# Mutating a nanobody against a nematode phosphatase

The surface covered by this nanobody consisted of a helix, a short loop, an exposed strand edge and the face of another helix. It belonged to phosphatidylglycerophosphatase and protein-tyrosine phosphatase 1 from Rhabditida. All structures and binding effects described here were computed, and none was measured.

Target sequence: MFSLIAFYPSLGYNILRNYLQSSKWPWYSRVDDIVIQGALPFRSMLDELINTENVGGVVCCTEEFETKAVWSALTRDDWAQHQVAFHEIPMKDFVGSSSRPEIEKAIDFIRIVGKQGKSVYVHCKAGRTRSTTLVVCYLMEKNNWMPNVAFEYLRTKRPHTLLRSTHWRTVNEYRRFLDHERSSKQP

Starting nanobody: QVQLQESGGGLVQSGGSLRLSCAASRNLYDFASMGWYRQAPGNQRELVASITSDGTTKYVDSVKGRFTISRDIAENTVYLQMNSLNPEDTAVYYCKGLDSSKRTILAYWGKGTQVTVSS

Modelled complex:
């Protein structure tokens, strides 16, 4: 109940801010040849994302109630009906050590869609924190970058991105996971 | 798990017709949508036509009025009727399905069937 009470006013603020300051606060930003990071997508954006941005897959970091609470928002089934693959992350805020397997699965999904020559739209409600954690981990894995390098690169593409201390812990844990994986695979 | 098998390709004269079939290993209602794509040599794979689970169809502009996507639920088969073919339609045609039976929706592709339109 209290989550819904906070959700609608904060979404309304994000829409108004985007409407008034779209050049400074874009709804989505392209990160690289595969990944686009953004806020909760609406049906009015569908043609642009599919045909202009070449989106063939979506990673949704939004909780189900956030998507269902907005009648104009694109749902899992909406994306699939438009030939767009879909992956949902079941964790609320990407905190704790249990988030690493879910981040790995999401990055595998991004890789699969990218190999098909399509882009992936990665989003949460505002496109600032939950999706940033995932995109930073993706950049670290793709480019073998340190966390701070990946985050600063992302800020060159989407300046209002944000990582709090708990999300930095998750990102650093993912870097350690990647380092362990490379170490165990080298003879 | 999900398998898609295309058939019906071949060589046809300009102005001719072909009907492609895509047999699915699963009930067609398990797919949120099905689509036909084509890829000419040296080009990217492009959507030609799609059909949603409720039967809504979409077409790329270059084939509107000439191609028709349809389905037979009882046979778990999706069709692409191609009329008034021209040499520019020459490509490998692929069937694609978005399997919505699981939480994560992935795309599955058939192996493709060659369509060659001679002038």
């Amino acid at each position: 109940m209290f989550s819904l009470i906070a959700f609608y006013p904060s979404l309304g603020y994000n829409i108004l801010r985007n409407y008034l300051q779209s050049s400074k606060w874009p709804w989505y930003s392209r990160v690289d040849d595969i990944v686009i990071q953004g806020a909760l997508p609406f049906r009015s954006m569908l043609d642009e994302l599919i045909n202009t941005e070449n989106v063939g897959g979506v990673v949704c970091c939004t909780e189900e109630f956030e998507t269902k609470a907005v009648w104009s928002a694109l749902t899992r089934d909406d994306w699939a009906q438009h030939q767009v693959a879909f992956h949902e992350i079941p964790m609320k805020d990407f905190v704790g050590s249990s988030s690493r397997p879910e981040i790995e699965k999401a990055i595998d999904f991004i890789r699969i869609v990218g190999k098909q020559g399509k882009s992936v739209y990665v989003h949460c409600k505002a496109g600032r924190t939950r999706s940033t954690t995932l995109v930073v981990c993706y950049l670290m894995e793709k480019n073998n970058w340190m966390p701070n390098v990946a985050f600063e690169y992302l800020r060159t593409k989407r300046p209002h991105t944000l990582l709090r201390s708990t999300h930095w812990r998750t990102v650093n844990e993912y870097r350690r996971f990647l380092d362990h994986e490379r170490s165990s695979k080298q003879p | 798990q999900v398998q898609l098998q295309e058939s019906g390709g071949g060589l046809v004269q300009s102005g001719g017709s072909l009907r492609l079939s895509c047999a699915a290993s699963r009930n067609l209602y398990d797919f949120a949508s099905m689509g036909w794509y084509r890829q000419a040599p040296g080009n990217q794979r492009e959507l030609v036509a799609s059909i949603t689970s409720d039967g809504t169809t979409k077409y790329v502009d270059s084939v509107k009025g000439r191609f028709t996507i349809s389905r037979d639920i009882a046979e778990n088969t999706v069709y692409l009727q191609m009329n008034s073919l021209n040499p520019e339609d020459t490509a490998v045609y692929y069937c694609k399905g978005l399997d919505s039976s699981k939480r994560t929706i992935l795309a599955y592709w058939g192996k493709g069937t060659q369509v060659t339109v001679s002038s």

Residues are numbered sequentially along each chain, without an antibody numbering scheme.

At the start, the binder's S33, Y37 and K96 hydrogen-bonded to target Q83 in the loop. Its third hypervariable loop, CDR3, met target R76 through backbone hydrogen bonds, paired with the strand at target F86, and rested on target F109 in the other helix. Each design was made from the current lead, initially this nanobody, and compared with it.

## G35E

G35E scored below the starting design. The binder's G35, in CDR1, had only grazed target Q83, and glutamate found no steady partner. The pose shifted: CDR3 gained contacts, but binder S33 and Y37 lost their hydrogen bonds to target Q83, and S33 also lost its bond to target A80. There was probably too little room for a charged side chain here. The mutation was dropped.

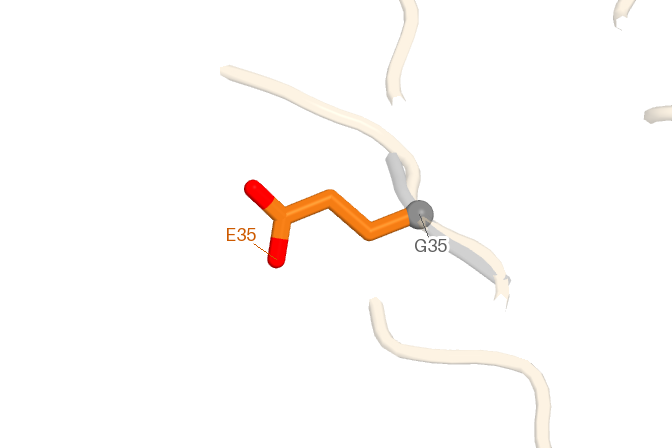
G35E with the old binder laid onto the new pose, old side chain gray and new orange; target residues, blue in close-ups, were too distant to draw. Throughout, dashed lines are the polar contacts of just the one model drawn; the discussion ignores those that don't recur across predictions.

## S101G

Predicted binding was stronger with S101G. Serine at this CDR3 position had made no steady contact, whereas glycine formed a backbone hydrogen bond to target R76. Binder R103 also paired backbone to backbone with target E88, and binder L98 reached target A80, although binder S33 lost its bond to target A80 and binder T104 its packing on target H87. Glycine's flexibility may have helped the loop settle along the strand. This design became the current lead.

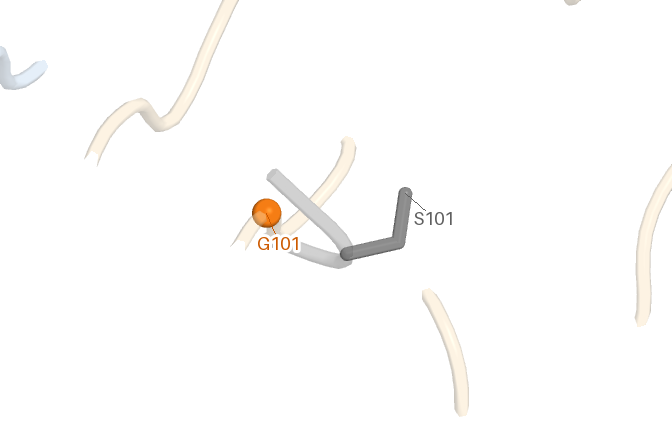
S101G with the old binder laid onto the new pose, and no target residue near enough to draw.

## K58N, G101S and I105T

K58N, G101S and I105T together scored about level with the current lead, which stayed in place. In CDR2, the binder's N58 gave up a faint contact with target Q81 and H82. Serine at 101 kept the bond to target R76, so that bond did not require glycine. Binder T105 lost isoleucine's packing on target R76 and F86, but kept the strand pairing and added a hydrogen bond to the target F86 backbone, perhaps in compensation.

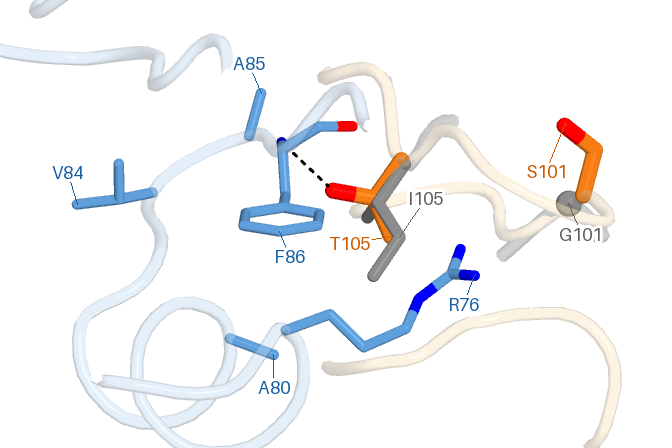
I105T and G101S with target R76, A80, V84, A85 and F86.

## M34A, G35A and I105L

By the model, M34A, G35A and I105L made the nanobody far less likely to bind, and they were discarded. Binder position 34 still only brushed target Q83. The new methyl group at 35 packed against that glutamine, while binder Y37 lost its hydrogen bond to it. Binder L105 kept isoleucine's contacts and added target A80. Crowding near the glutamine would agree with G35E, but no single mutation could be blamed.

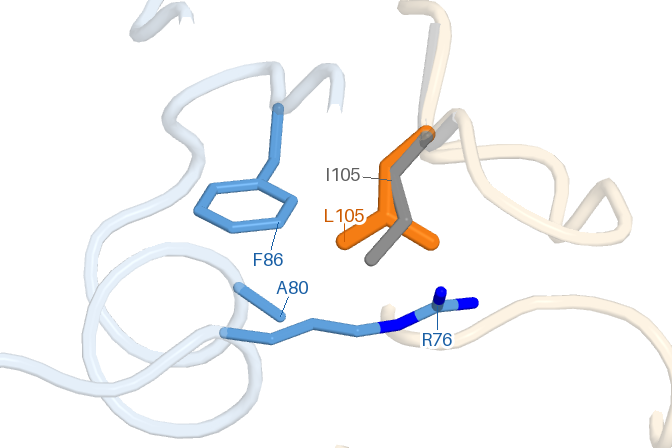
I105L with target R76, A80 and F86.

## K96R, R103Y and I105V

The combination of K96R, R103Y and I105V scored far below the current lead and was set aside. The binder's K96 had hydrogen-bonded to the backbone of target Q83, which arginine hardly reached. Binder Y103 still paired with target E88 and packed on target P90, and binder V105 retained isoleucine's partners. The lost lysine bond was the clearest change, though removing a positive charge near target E88 may also have mattered.

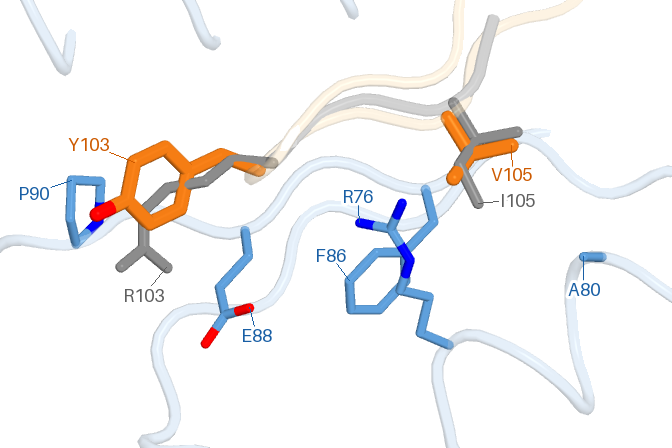
R103Y and I105V with target R76, A80, F86, E88 and P90.

## S33V, G101W and I105Q

With S33V, G101W and I105Q, predicted binding was much weaker. Binder V33 packed on target A80 and Q83 but lacked serine's hydroxyl to bond with the glutamine, and binder Y37 lost its bond there too. The binder's W101 and K102 made no hydrogen bond to target R76, and its Q105 stopped packing on target F86. Damage at several sites probably added up, and none of these mutations was kept.

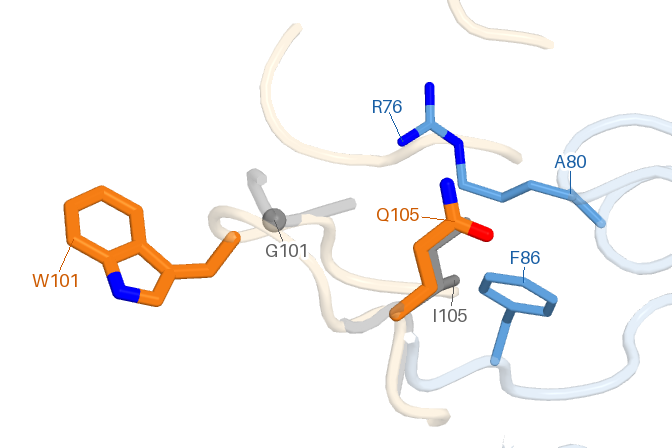
I105Q and G101W with target R76, A80 and F86.

## G101Y, T104M and I105W

G101Y, T104M and I105W scored far below the current lead and were rejected. The model could not place the binder reliably, so the new contacts were unknown. The replaced residues had bonded to target R76, H87 and F86, respectively. Three larger side chains may have overfilled a stretch of CDR3 that had lain close against the target.

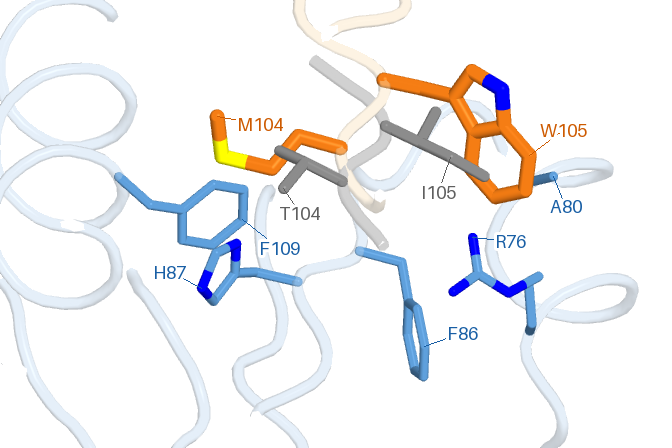
I105W and T104M with target R76, A80, F86, H87 and F109.

## G35E, G101S and L106F

The design carrying G35E, G101S and L106F was far less likely to bind, by the model, and went no further. Again no trustworthy pose emerged. The binder's L106 had packed on target F109 and I112, where a rigid ring might have fitted poorly. However, G35E had already been unfavorable alone, so this was no clean test of phenylalanine.

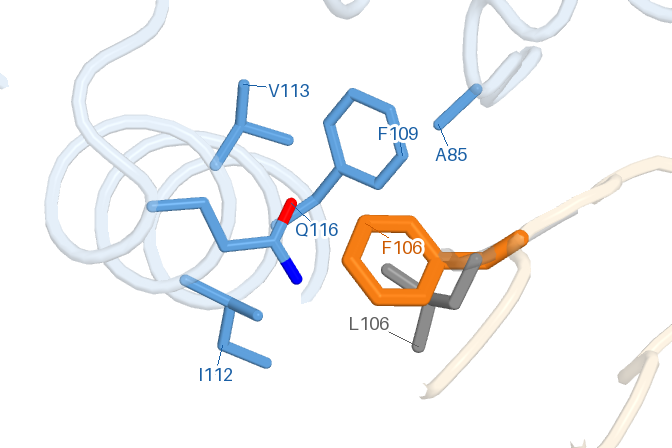
L106F with target A85, F109, I112, V113 and Q116.

## L98M

L98M weakened predicted binding and was not retained. The binder's L98, in CDR3, had packed on target A80, Q83 and V84; methionine traded target A80 for A85. Despite a few contacts gained elsewhere, binder G101 lost its bond to target R76. Both side chains are hydrophobic, so shape was the likelier issue: branched leucine may have supported the loop better than flexible methionine.

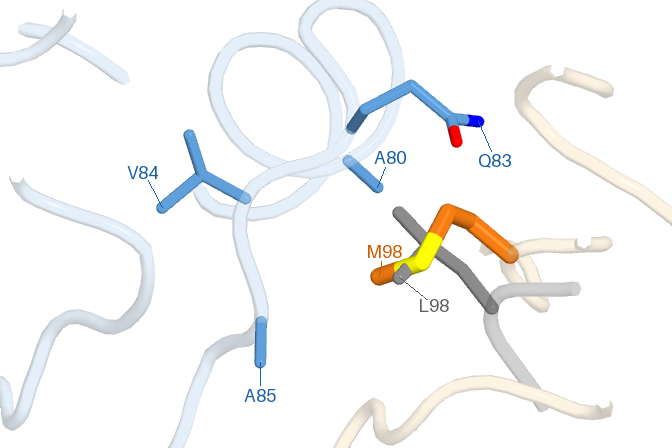
L98M with target A80, Q83, V84 and A85.

## M34H, K58N and L106I

M34H, K58N and L106I scored above the current lead and replaced it. Where methionine had scarcely met target Q83, binder H34 bonded to it through its own backbone, suggesting a small adjustment of CDR1. Binder I106 preserved the hydrophobic packing on target F109 and I112, and N58 had no steady contact. Binder S33 regained its bond to target A80, and T104 its packing on target H87. The gain could be credited only to the set.

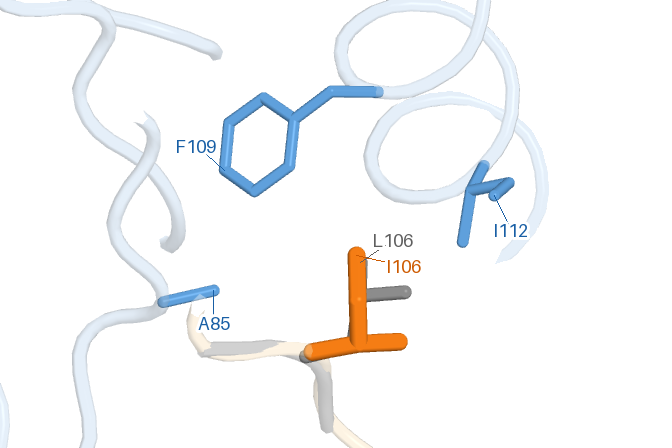
L106I with target A85, F109 and I112.

## H34M, T104Y and I106K

Predicted binding became far weaker with H34M, T104Y and I106K, and the current lead stood. No dependable pose was available to interpret. The mutations reverted the binder's H34, which had bonded to target Q83, and put a large ring where threonine had met target H87 and F109. They also placed a charge at a position facing hydrophobic target F109 and I112, plausibly a costly mismatch.

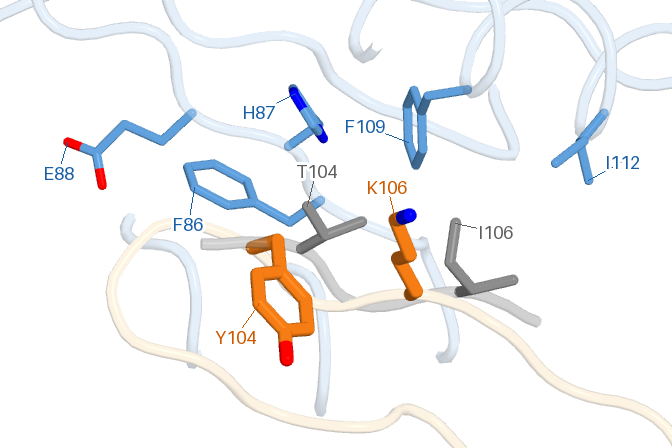
T104Y and I106K with target F86, H87, E88, F109 and I112.

## S33D, K96M and R103N

By the model, S33D, K96M and R103N left the nanobody much less likely to bind. Its position was uncertain, and the design was discarded. The binder's S33 and K96 had bonded to the backbone of target A80 and Q83, respectively, and neither aspartate nor methionine is a normal side-chain hydrogen-bond donor. Binder R103 had packed on target P90, which the shorter asparagine might not have reached.

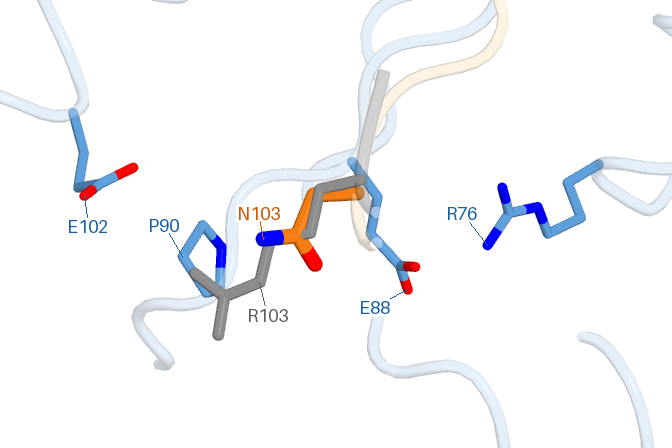
R103N with target R76, E88, P90 and E102.

## T52R, R103Q and I106V

T52R, R103Q and I106V scored far below the current lead and were dropped. In CDR2, binder R52 kept the packing on target Q81 and added a bond to target H82. Binder Q103 gained contacts with target E88 but left P90, and the smaller binder V106 lost target I112. Meanwhile the binder's H34, Y37 and S50 all lost contacts with target Q83. The new polar contacts apparently did not repay these losses.

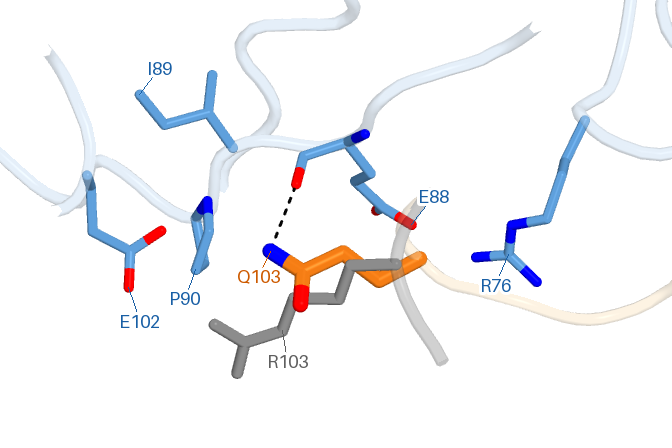
R103Q with target R76, E88, I89, P90 and E102.

## T104R

T104R alone made predicted binding much weaker, so threonine stayed. Arginine still hydrogen-bonded to target H87 but lost threonine's packing on target H87 and F109. The pose shifted, separating binder H34 and S50 from target Q83, and binder I106 from target I112. This site seemed to need a compact side chain that could both bond and pack, consistent with the earlier designs containing methionine or tyrosine.

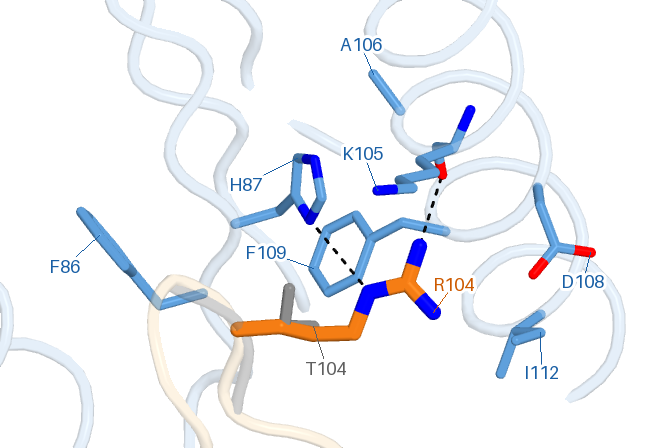
T104R with target F86, H87, K105, A106, D108, F109 and I112.

## Y29S, S53R and D99Y

Y29S, S53R and D99Y made the nanobody more likely to bind, by the model, and this design became the current lead. None of these binder positions, one in each CDR, touched the target steadily before or after. The contacts therefore did not explain the gain; altered loop shape or a more positive net charge remained possibilities.

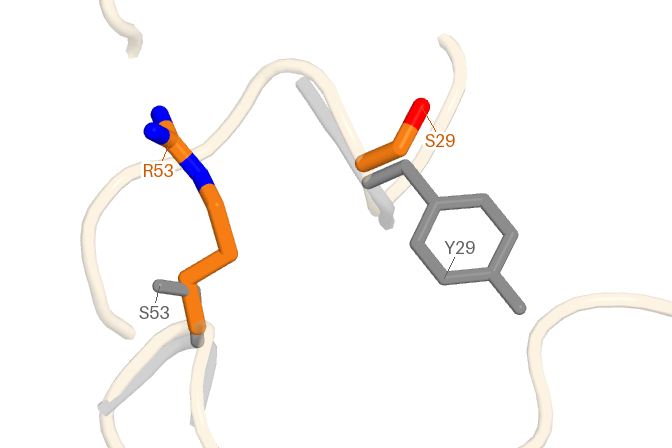
Y29S and S53R, with no target residue close enough to draw.

## T56R, G101P and I105L

With T56R, G101P and I105L, the design scored far below the current lead and was not adopted. Binder R56 turned a marginal CDR2 contact with target Q81 into a hydrogen bond, and binder L105 added packing on target A80 and A85. However, binder P101 lost the bond to target R76, R103 lost its pairing with target E88, and L47 and S50 left target Q83. Proline's restricted backbone may have distorted CDR3, although its effect was not isolated.

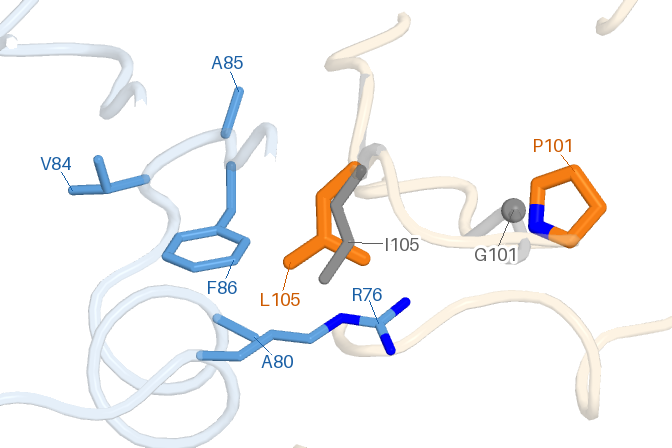
I105L and G101P with target R76, A80, V84, A85 and F86.

## The resulting nanobody

The best design carried Y29S, M34H, S53R, K58N, D99Y, S101G and L106I. It scored far above the starting nanobody, and its interface was predicted with confidence.

Final sequence: QVQLQESGGGLVQSGGSLRLSCAASRNLSDFASHGWYRQAPGNQRELVASITRDGTTNYVDSVKGRFTISRDIAENTVYLQMNSLNPEDTAVYYCKGLYSGKRTIIAYWGKGTQVTVSS

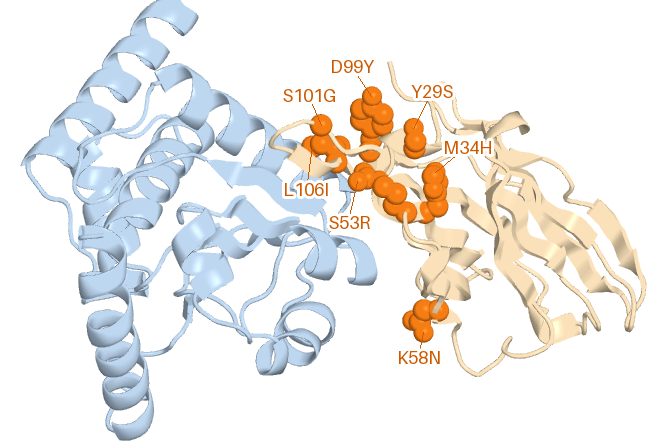
The whole final complex, with the target pale blue, the binder pale orange and side chains differing from the start as orange spheres.

## What this target asks of a binder

The predictions favored surrounding target Q83 with hydrogen-bond partners: the binder's S33 and Y37 hydroxyls, K96 amine and H34 backbone. Glycine at binder position 35 appeared to leave the necessary room, and leucine at 98 outperformed methionine.

In CDR3, they favored a backbone able to meet target R76 and pair with target F86 and E88. This went with a small residue at binder position 101, preferably glycine, arginine at 103 and compact threonine at 104. Isoleucine suited 105, with threonine tolerated in one combination, while isoleucine or leucine at 106 covered target F109 and I112.

The predictions argued against glutamate at binder position 35 and arginine at 104. Less certainly, because they came in combinations, they disfavored aromatics or proline at 101 and a charge at 106. New contacts generally did not help when the existing hold on target Q83, R76 or the strand edge loosened.